Engineer: The target is dTDP-4-dehydrorhamnose 3,5-epimerase from Bacteroidota, possibly just one domain of it: MTTFGLQLIEEPLHGVLLLEPRIHGDARGYFMETYRDEGSISWVQDNESMSHRGVLRGMHFQRPPHAQAKLVSVVQGSVYDVVVDLRPASPTYGKHFATVLSAENHRRLFVPAGFAHGFLTLADHSIFQYKCSALYAPASEGAIDYRDADLGIDWTHAWGESPTNFRISEKDQQGMAFASFDSPFVGPEYTPA

The starting minibinder is: MSELERYLAEASRLHAMLRSGELSPEEYAAVKAEYRRVVERIRADWPRLVAEAGSSLRWRYFQ

Predicted starting complex, target first:
């Protein structure tokens, strides 16, 4: 099992890894190894975004041949990060996992290709960073509706207040229903033992 | 080739047929039904299929 030099906390969905670094600290601050190349995956693009509290993005994916695995983290602020298994042959197909990723908990999430990914930003000026195993390919991108009733994602779990007026792009408000999504993530490259 | 590998390859082949645009409506329905049966079998039998595959089917995020 590849952990990129981090400690495995849990595998909540088939192939999804919740990871944390070992932190070395004293009165001056801390040091942590946040990534080690193990040769297990070819990362080709690193991205950074900043979002304000209440911004919700997702549930995104890219279709083959541009499917993306991701290794995601938050270096400032906090997000409620959600992934959905879109692989029809997977033992966790159609299930979701959600967790808080923050600068304070230092946690990273590895997301295999064949998952939809999104997040709700919990603090202003949150900085989200991630590695991708394939380049951005706009003709291949798609989205599952973040409100999908069959998925049952509770976006308010870590929100902690009312009202819940999330800020969401027009495009992300037009995601597909999960039940009608014809998933291309079916081959052995997407559903390893 | 493990049974799991054979089923996954078959599911991939059936899905490619559904995407080809070359099937009549009746053929499409039949292939769709077979595709669903194969995928549901993989999910239902997952523990058995993984046990039969053994260590030869390890996690390969790059491959």
């Amino acid at each position: 099992m590849t952990t990129f030099g981090l400690q495995l906390i849990e595998e909540p969905l088939h192939g999804v890894l919740l990871l944390e670094p070992r932190i070395h600290g004293d009165a001056r601050g801390y040091f942590m190894e946040t990534y080690r190349d193990e040769g297990s995956i070819s990362w080709v693009q690193d991205n950074e975004s900043m979002s304000h509290r209440g911004v919700l993005r997702g549930m995104h994916f890219q279709r083959p041949p541009h499917a993306q695995a991701k290794l995601v983290s938050v270096v400032q602020g906090s997000v409620y990060d959600v992934v959905v298994d879109l692989r029809p042959a997977s033992p966790t197909y159609g299930k979701h996992f959600a967790t808080v990723l923050s600068a304070e908990n230092h946690r990273r999430l590895f997301v295999p290709a064949g998952f939809a990914h999104g997040f709700l930003t919990l603090a202003d000026h949150s900085i989200f960073q991630y590695k991708c195993s394939a380049l951005y390919a706009p003709a291949s991108e798609g989205a599952i509706d973040y409100r999908d009733a069959d998925l049952g994602i509770d976006w308010t779990h870590a929100w902690g207040e009312s009202p819940t007026n999330f800020r969401i792009s027009e495009k992300d408000q037009q995601g597909m229903a999960f039940a009608s999504f014809d998933s291309p993530f079916v081959g052995p490259e997407y559903t390893p033992a | 080739m493990s049974e799991l590998e054979r089923y996954l390859a078959e599911a991939s082949r059936l899905h490619a047929m559904l995407r080809s645009g070359e099937l009549s409506p009746e053929e499409y329905a039949a292939v769709k039904a077979e595709y669903r049966r194969v995928v549901e079998r993989i999910r239902a039998d997952w523990p058995r299929l993984v046990a039969e595959a053994g260590s030869s089917l390890r996690w390969r995020y790059f491959q």

Analyst: Every structure and binding outcome here is a computed prediction, not a measurement.

Engineer: The binder's Tyr35, in helix 2, rests against the target's Val186. Does the Tyr35 to Ser variant improve binding?

Analyst: No, a large regression is predicted. The binder finds no reliable pose, probably because serine is too small to cover that hydrophobic valine.

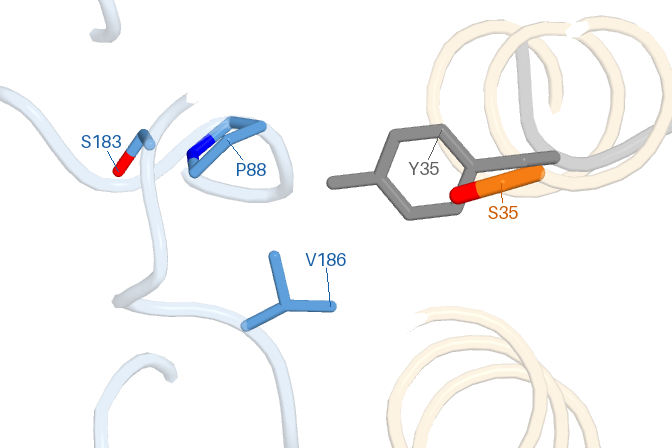
Tyr35 to Ser, with the old side chain gray, the new one orange, and the target's Pro88, Ser183 and Val186 blue. Each close-up shows one of several predicted models, with close polar atoms joined by dashes; some don't hold up in repeat predictions, and the text doesn't count them.

Engineer: The binder's Leu8, in helix 1, lies against the target's Pro188. Does Leu8 to Ala tighten or loosen the modelled complex?

Analyst: It loosens it greatly, leaving the binder's placement uncertain. Alanine likely cannot reach the proline ring, so nonpolar packing is lost.

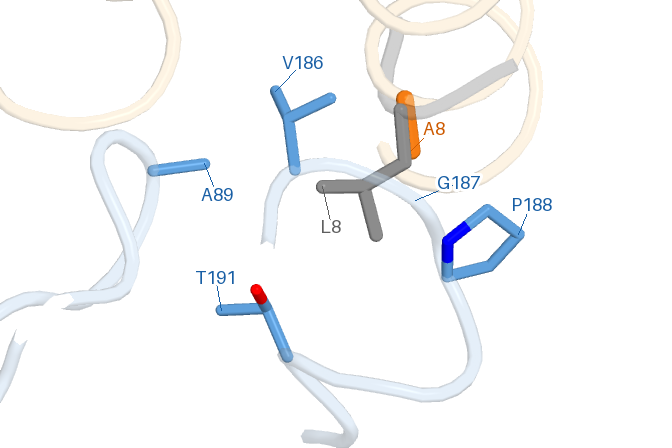
Leu8 to Ala, overlaid on the earlier pose, near the target's Gly187, Pro188 and Thr191.

Engineer: Tyr61, in the binder's loop, touches the target's Phe110 and Pro112. True or false: Tyr61 to Met weakens binding.

Analyst: False; predicted binding barely shifts. Methionine only grazes those residues and the target's Ala113 and Glu189, which suggests the tyrosine's packing contributes little.

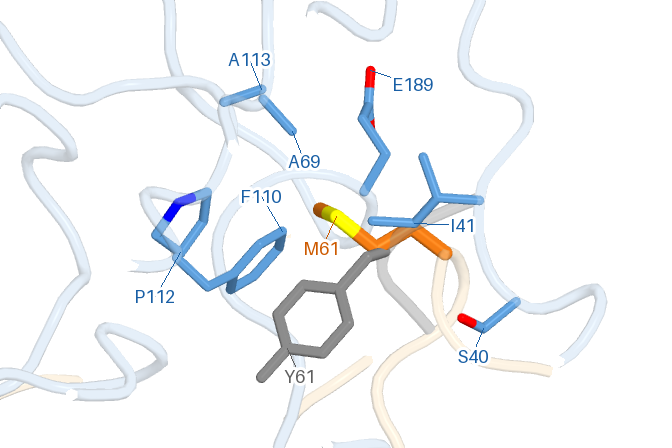
Tyr61 to Met beside the target's Phe110, Pro112, Ala113 and Glu189.

Engineer: Trp46, in the binder's helix 2, sits against the target's His14, Pro91, Thr191 and Ala193. Is binding better with Trp46 to Tyr?

Analyst: No, it is predicted to be worse. Tyrosine hydrogen-bonds to the target's His14 and Pro192 backbone and keeps most of the packing, but loses Ala193. The new bonds apparently cannot replace tryptophan's broader surface.

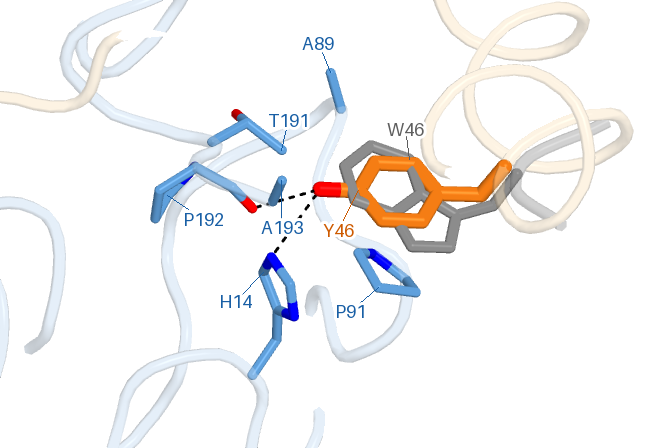
Trp46 to Tyr among the target's His14, Pro91, Thr191, Pro192 and Ala193.

Engineer: The binder's Val39, in helix 2, meets the target's Pro88. Is Val39 to Leu an improvement?

Analyst: No; computed binding is neither better nor worse. Leucine also reaches the target's Ala89, but the binder's His15 and Phe62 lose their packing with the target's Pro184 and Ile41, respectively. These changes may cancel out.

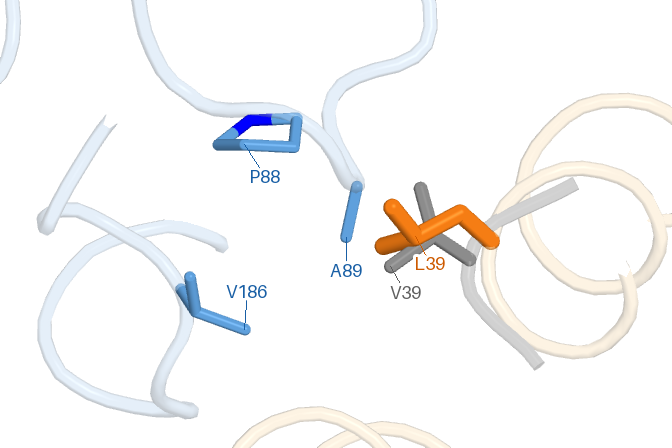
Val39 to Leu near the target's Pro88, Ala89 and Val186.

Engineer: Arg43, in the binder's helix 2, hydrogen-bonds to the target's Pro88 backbone and lies along its Ala89, Ser90 and Tyr93. Does Arg43 to Tyr tighten or loosen the complex?

Analyst: It loosens the modelled complex sharply, and no dependable pose emerges. A rigid ring probably cannot follow arginine's path along this loop to the backbone carbonyl.

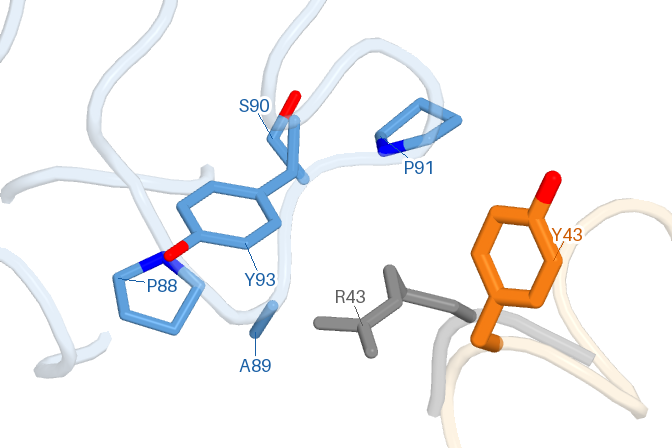
Arg43 to Tyr, overlaid on the earlier pose, by the target's Pro88, Ala89, Ser90 and Tyr93.

Engineer: The binder's Ala11, in helix 1, grazes the target's Val186, while Val50, in helix 2, contacts the target's Ala193. True or false: Ala11 to Gln with Val50 to Ile weakens binding.

Analyst: True, predicted binding becomes far weaker, with no trustworthy pose. Both side chains grow, so crowding is plausible, but neither edit can be singled out.

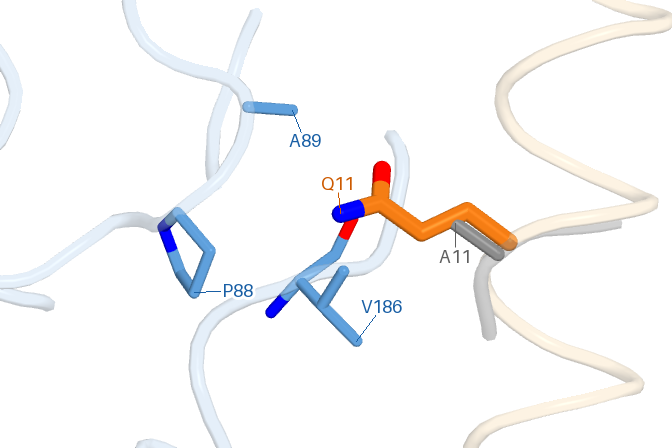
Ala11 to Gln, overlaid on the earlier pose, near the target's Pro88, Ala89 and Val186.

Engineer: Ile42, in the binder's helix 2, touches the target's Ala89, and Trp59, in the binder's loop, covers the target's Pro192 and Ala193. Is binding better with Ile42 to Tyr plus Trp59 to Phe?

Analyst: No, it is predicted to be much worse, and the binder cannot be placed reliably. Tyrosine may be too bulky or phenylalanine too small; this variant cannot separate them.

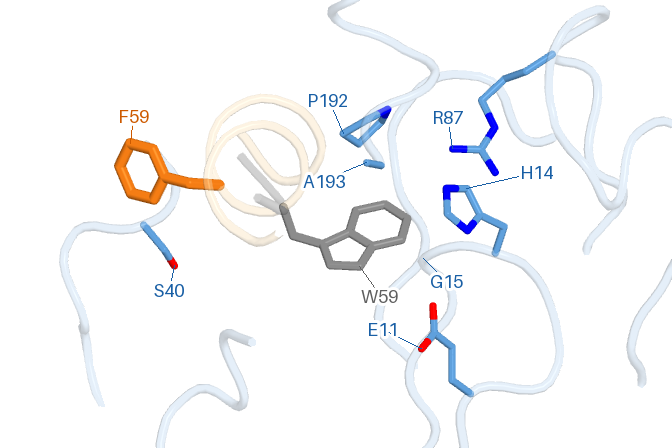
Trp59 to Phe, overlaid on the earlier pose, near the target's His14, Pro192 and Ala193.

Engineer: The binder's Glu5, in helix 1, has no lasting target contact, and its Tyr61 touches the target's Phe110 and Pro112. Is Glu5 to Val with Tyr61 to Ala an improvement?

Analyst: Yes, a predicted improvement, and this variant becomes the current lead. Val5 brushes the target's Pro188, and Ala61 the target's Pro192. A nonpolar valine may suit the proline better than a charged glutamate, but such light contacts explain little, and either edit could be responsible.

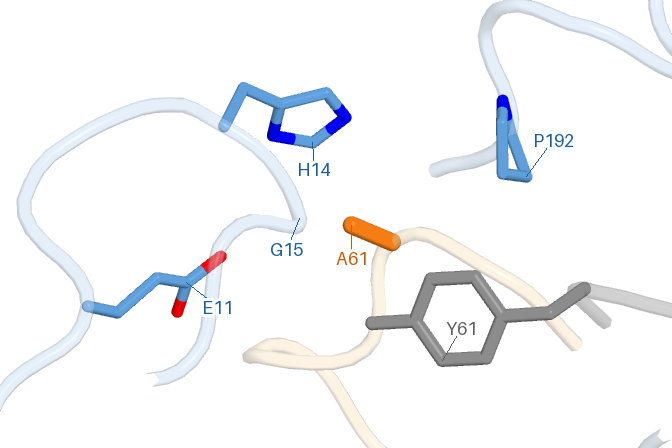
Tyr61 to Ala, with the old binder overlaid on the new pose, near the target's His14 and Pro192.

Engineer: In the current lead, Tyr35 still rests on the target's Val186. Does Tyr35 to Phe tighten or loosen the modelled complex?

Analyst: It loosens it greatly. Phenylalanine keeps that contact, and the binder's Val39 even gains the target's Ala89, so the contacts do not explain the loss. The missing hydroxyl seems to matter.

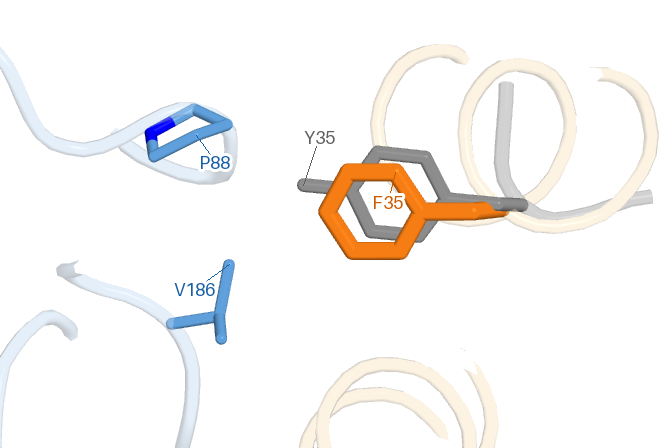
Tyr35 to Phe beside the target's Pro88 and Val186.

Engineer: Ala9, in the binder's helix 1, just reaches the target's Pro188. True or false: Ala9 to Thr weakens binding.

Analyst: False, predicted binding becomes stronger, and the edit joins the current lead. Threonine also only skims that proline, so the contacts offer no clear reason.

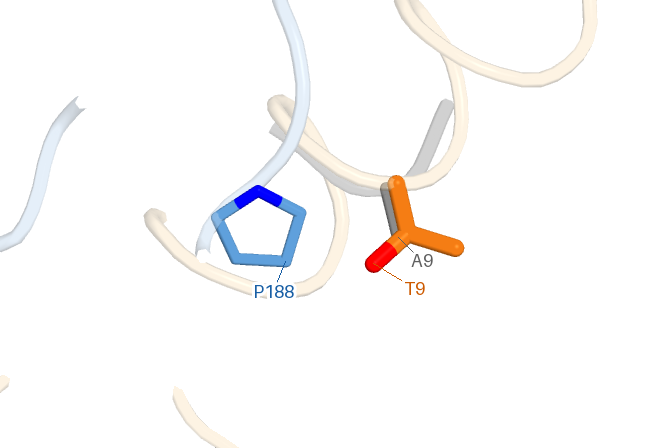
Ala9 to Thr next to the target's Pro188.

Engineer: The binder's Ala11 makes only glancing contact with the target's Val186. Is binding better with Ala11 to Ser?

Analyst: No, far worse in the prediction, with no convincing pose. Serine is more polar and less favorable in a helix, so it might unsettle helix 1 or its packing.

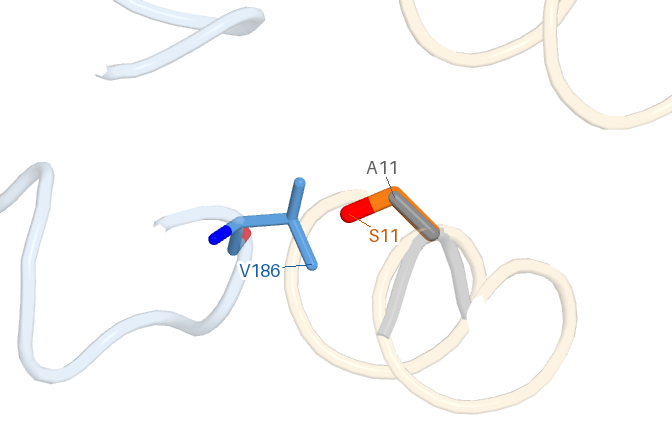
Ala11 to Ser, overlaid on the earlier pose, near the target's Val186.

Engineer: The binder's Arg43 still bonds to the target's Pro88 backbone and lines its Ala89, Ser90 and Tyr93. Is Arg43 to Met an improvement?

Analyst: No, a large predicted regression, without a reliable pose. Methionine is long and flexible, but its side chain is uncharged and donates no hydrogen bond, suggesting that packing alone is insufficient here.

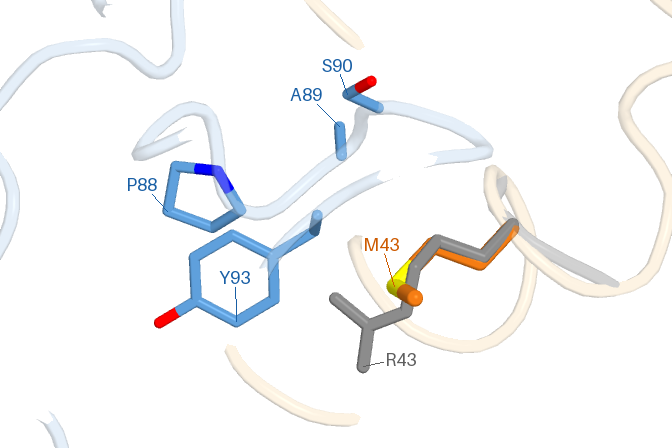
Arg43 to Met, overlaid on the earlier pose, by the target's Pro88, Ala89, Ser90 and Tyr93.

Engineer: The binder's Tyr35 covers the target's Val186, and its Arg43 holds the target's Pro88 loop. Does Tyr35 to Ile with Arg43 to Leu tighten or loosen the complex?

Analyst: It loosens the modelled complex severely, leaving the arrangement uncertain. Both edits remove hydrogen-bonding groups from positions already sensitive to change, so both may contribute.

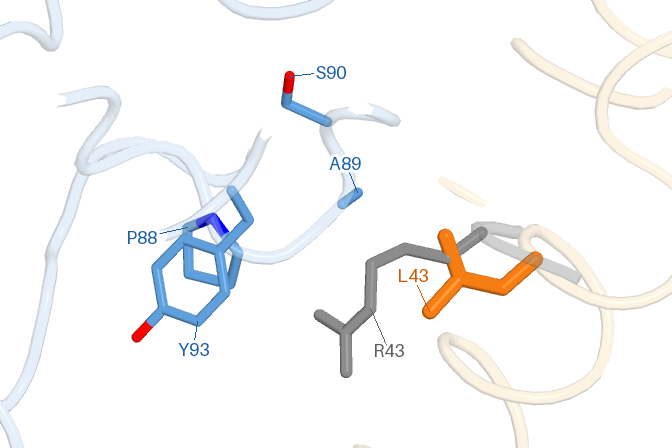
Arg43 to Leu, overlaid on the earlier pose, by the target's Pro88, Ala89, Ser90 and Tyr93.

Engineer: With Thr9 now in the current lead, Tyr35 remains against the target's Val186. True or false: Tyr35 to Phe weakens this binder.

Analyst: True, predicted binding becomes weaker. The pose shifts, and phenylalanine touches the target's Pro88 as well as Val186. The binder's Val39 gains the target's Ala89, while the binder's Phe62 leaves the target's Phe110. Again the hydroxyl appears useful, though no contact shows why.

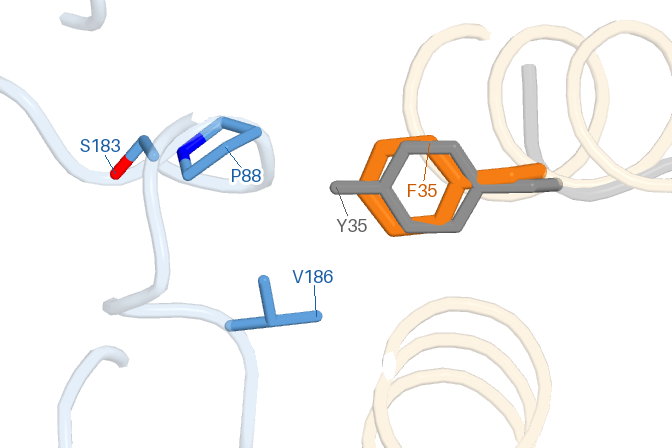
Tyr35 to Phe near the target's Pro88, Ser183 and Val186.

Engineer: The binder's Thr9 skims the target's Pro188, and its Trp46 meets the target's His14, Pro91, Thr191 and Ala193. Is binding better with Thr9 to Asp plus Trp46 to Tyr?

Analyst: No, it is predicted to be far worse. Aspartate still skims Pro188. Tyrosine hydrogen-bonds to the target's His14 and Pro192 backbone and packs against His14 and Pro91, but loses Thr191 and Ala193. Trp46 to Tyr alone hurts the starting design, so it probably contributes; a charge beside the proline may add to the cost.

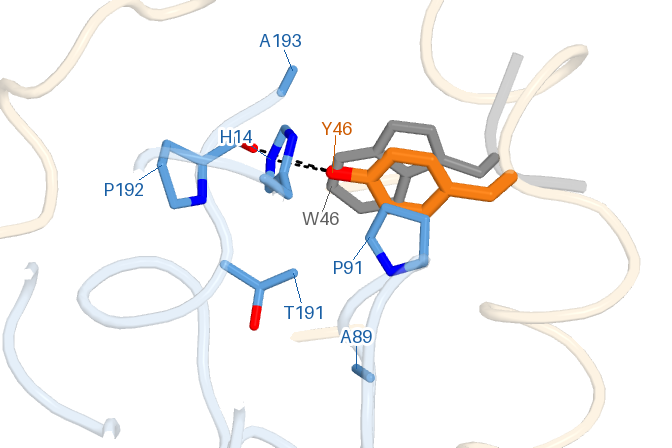
Trp46 to Tyr among the target's His14, Pro91, Thr191, Pro192 and Ala193.

Engineer: His15, in the binder's helix 1, hydrogen-bonds to the target's Asp182 and Ser183 backbone, and lies against its Asp182, Pro184 and Val186. Is His15 to Asn an improvement?

Analyst: Yes, predicted binding improves, and the edit enters the current lead. Asparagine keeps only the Ser183 bond and the Val186 contact. However, the binder's Ser12 now bonds to the target's Val186 backbone, and the binder's Arg19 trades its salt bridge with Asp182 for bonds to the Asp182 and Ser183 backbone. The smaller residue may let the helix settle against this loop.

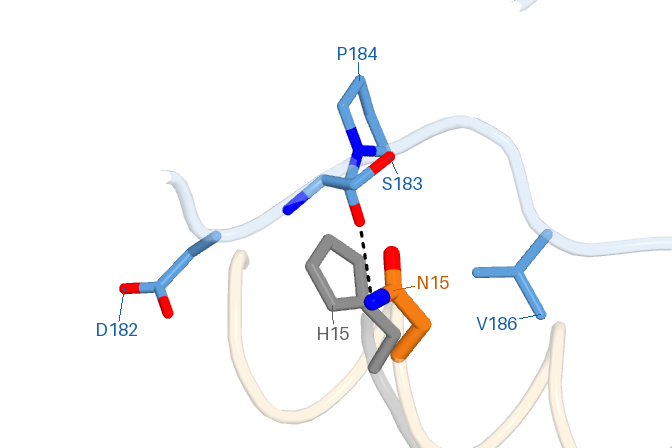
His15 to Asn beside the target's Asp182, Ser183, Pro184 and Val186.

Engineer: The binder's Arg43 now bonds to the target's Pro88 backbone and touches its Ala89 and Ser90. Does Arg43 to Lys tighten or loosen the modelled complex?

Analyst: It loosens it greatly, and no dependable pose remains. Lysine keeps the positive charge, so arginine's reach and flat, hydrogen-bonding guanidinium group are probably what count.

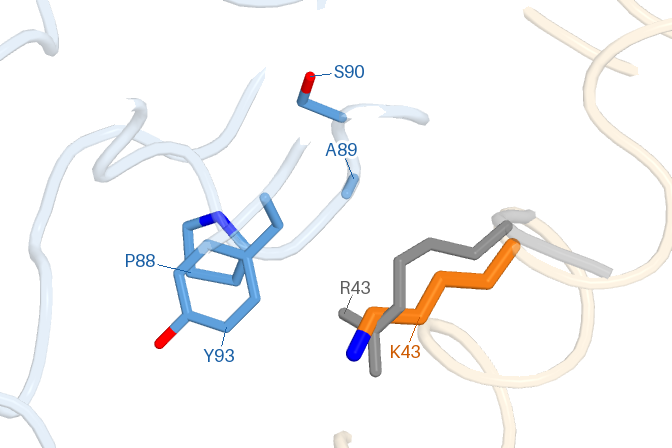
Arg43 to Lys, overlaid on the earlier pose, by the target's Pro88, Ala89, Ser90 and Tyr93.

Engineer: Which design is best overall?

Analyst: The one carrying Glu5 to Val, Ala9 to Thr, His15 to Asn and Tyr61 to Ala. It is predicted to bind far better than the start, with a confidently modelled interface: MSELVRYLTEASRLNAMLRSGELSPEEYAAVKAEYRRVVERIRADWPRLVAEAGSSLRWRAFQ

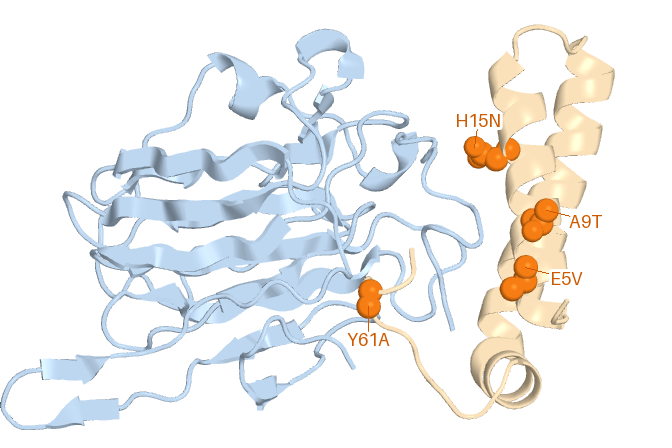
The whole final complex, with the target pale blue, the binder pale orange, and side chains that differ from the start as orange spheres.

Engineer: What does this target want from a binder?

Analyst: The predictions favor nonpolar packing against its proline-rich loops, together with hydrogen bonds to their backbone.

On the binder's helix 1, that means Val5 and Leu8 against the target's Pro188, threonine at position 9 and alanine at 11. The polar side chains of Ser12, Asn15 and Arg19 then bond to the target's backbone at Val186, Ser183 and Asp182.

On helix 2, they favor Tyr35, hydroxyl included, over the target's Val186; Arg43 bonded to the target's Pro88 backbone; and the broad ring of Trp46 across the target's His14, Pro91, Thr191 and Ala193. Binder position 39 accepts valine or leucine, and position 61 appears not to need an aromatic ring. The binder's Ile42, Val50 and Trp59 also pack against the target, but they change only in paired edits, so their separate importance is unknown.

The predictions argue against shrinking the binder's Leu8 or Trp46, making Ala11 polar, or replacing Tyr35 or Arg43, even with relatives as close as phenylalanine and lysine.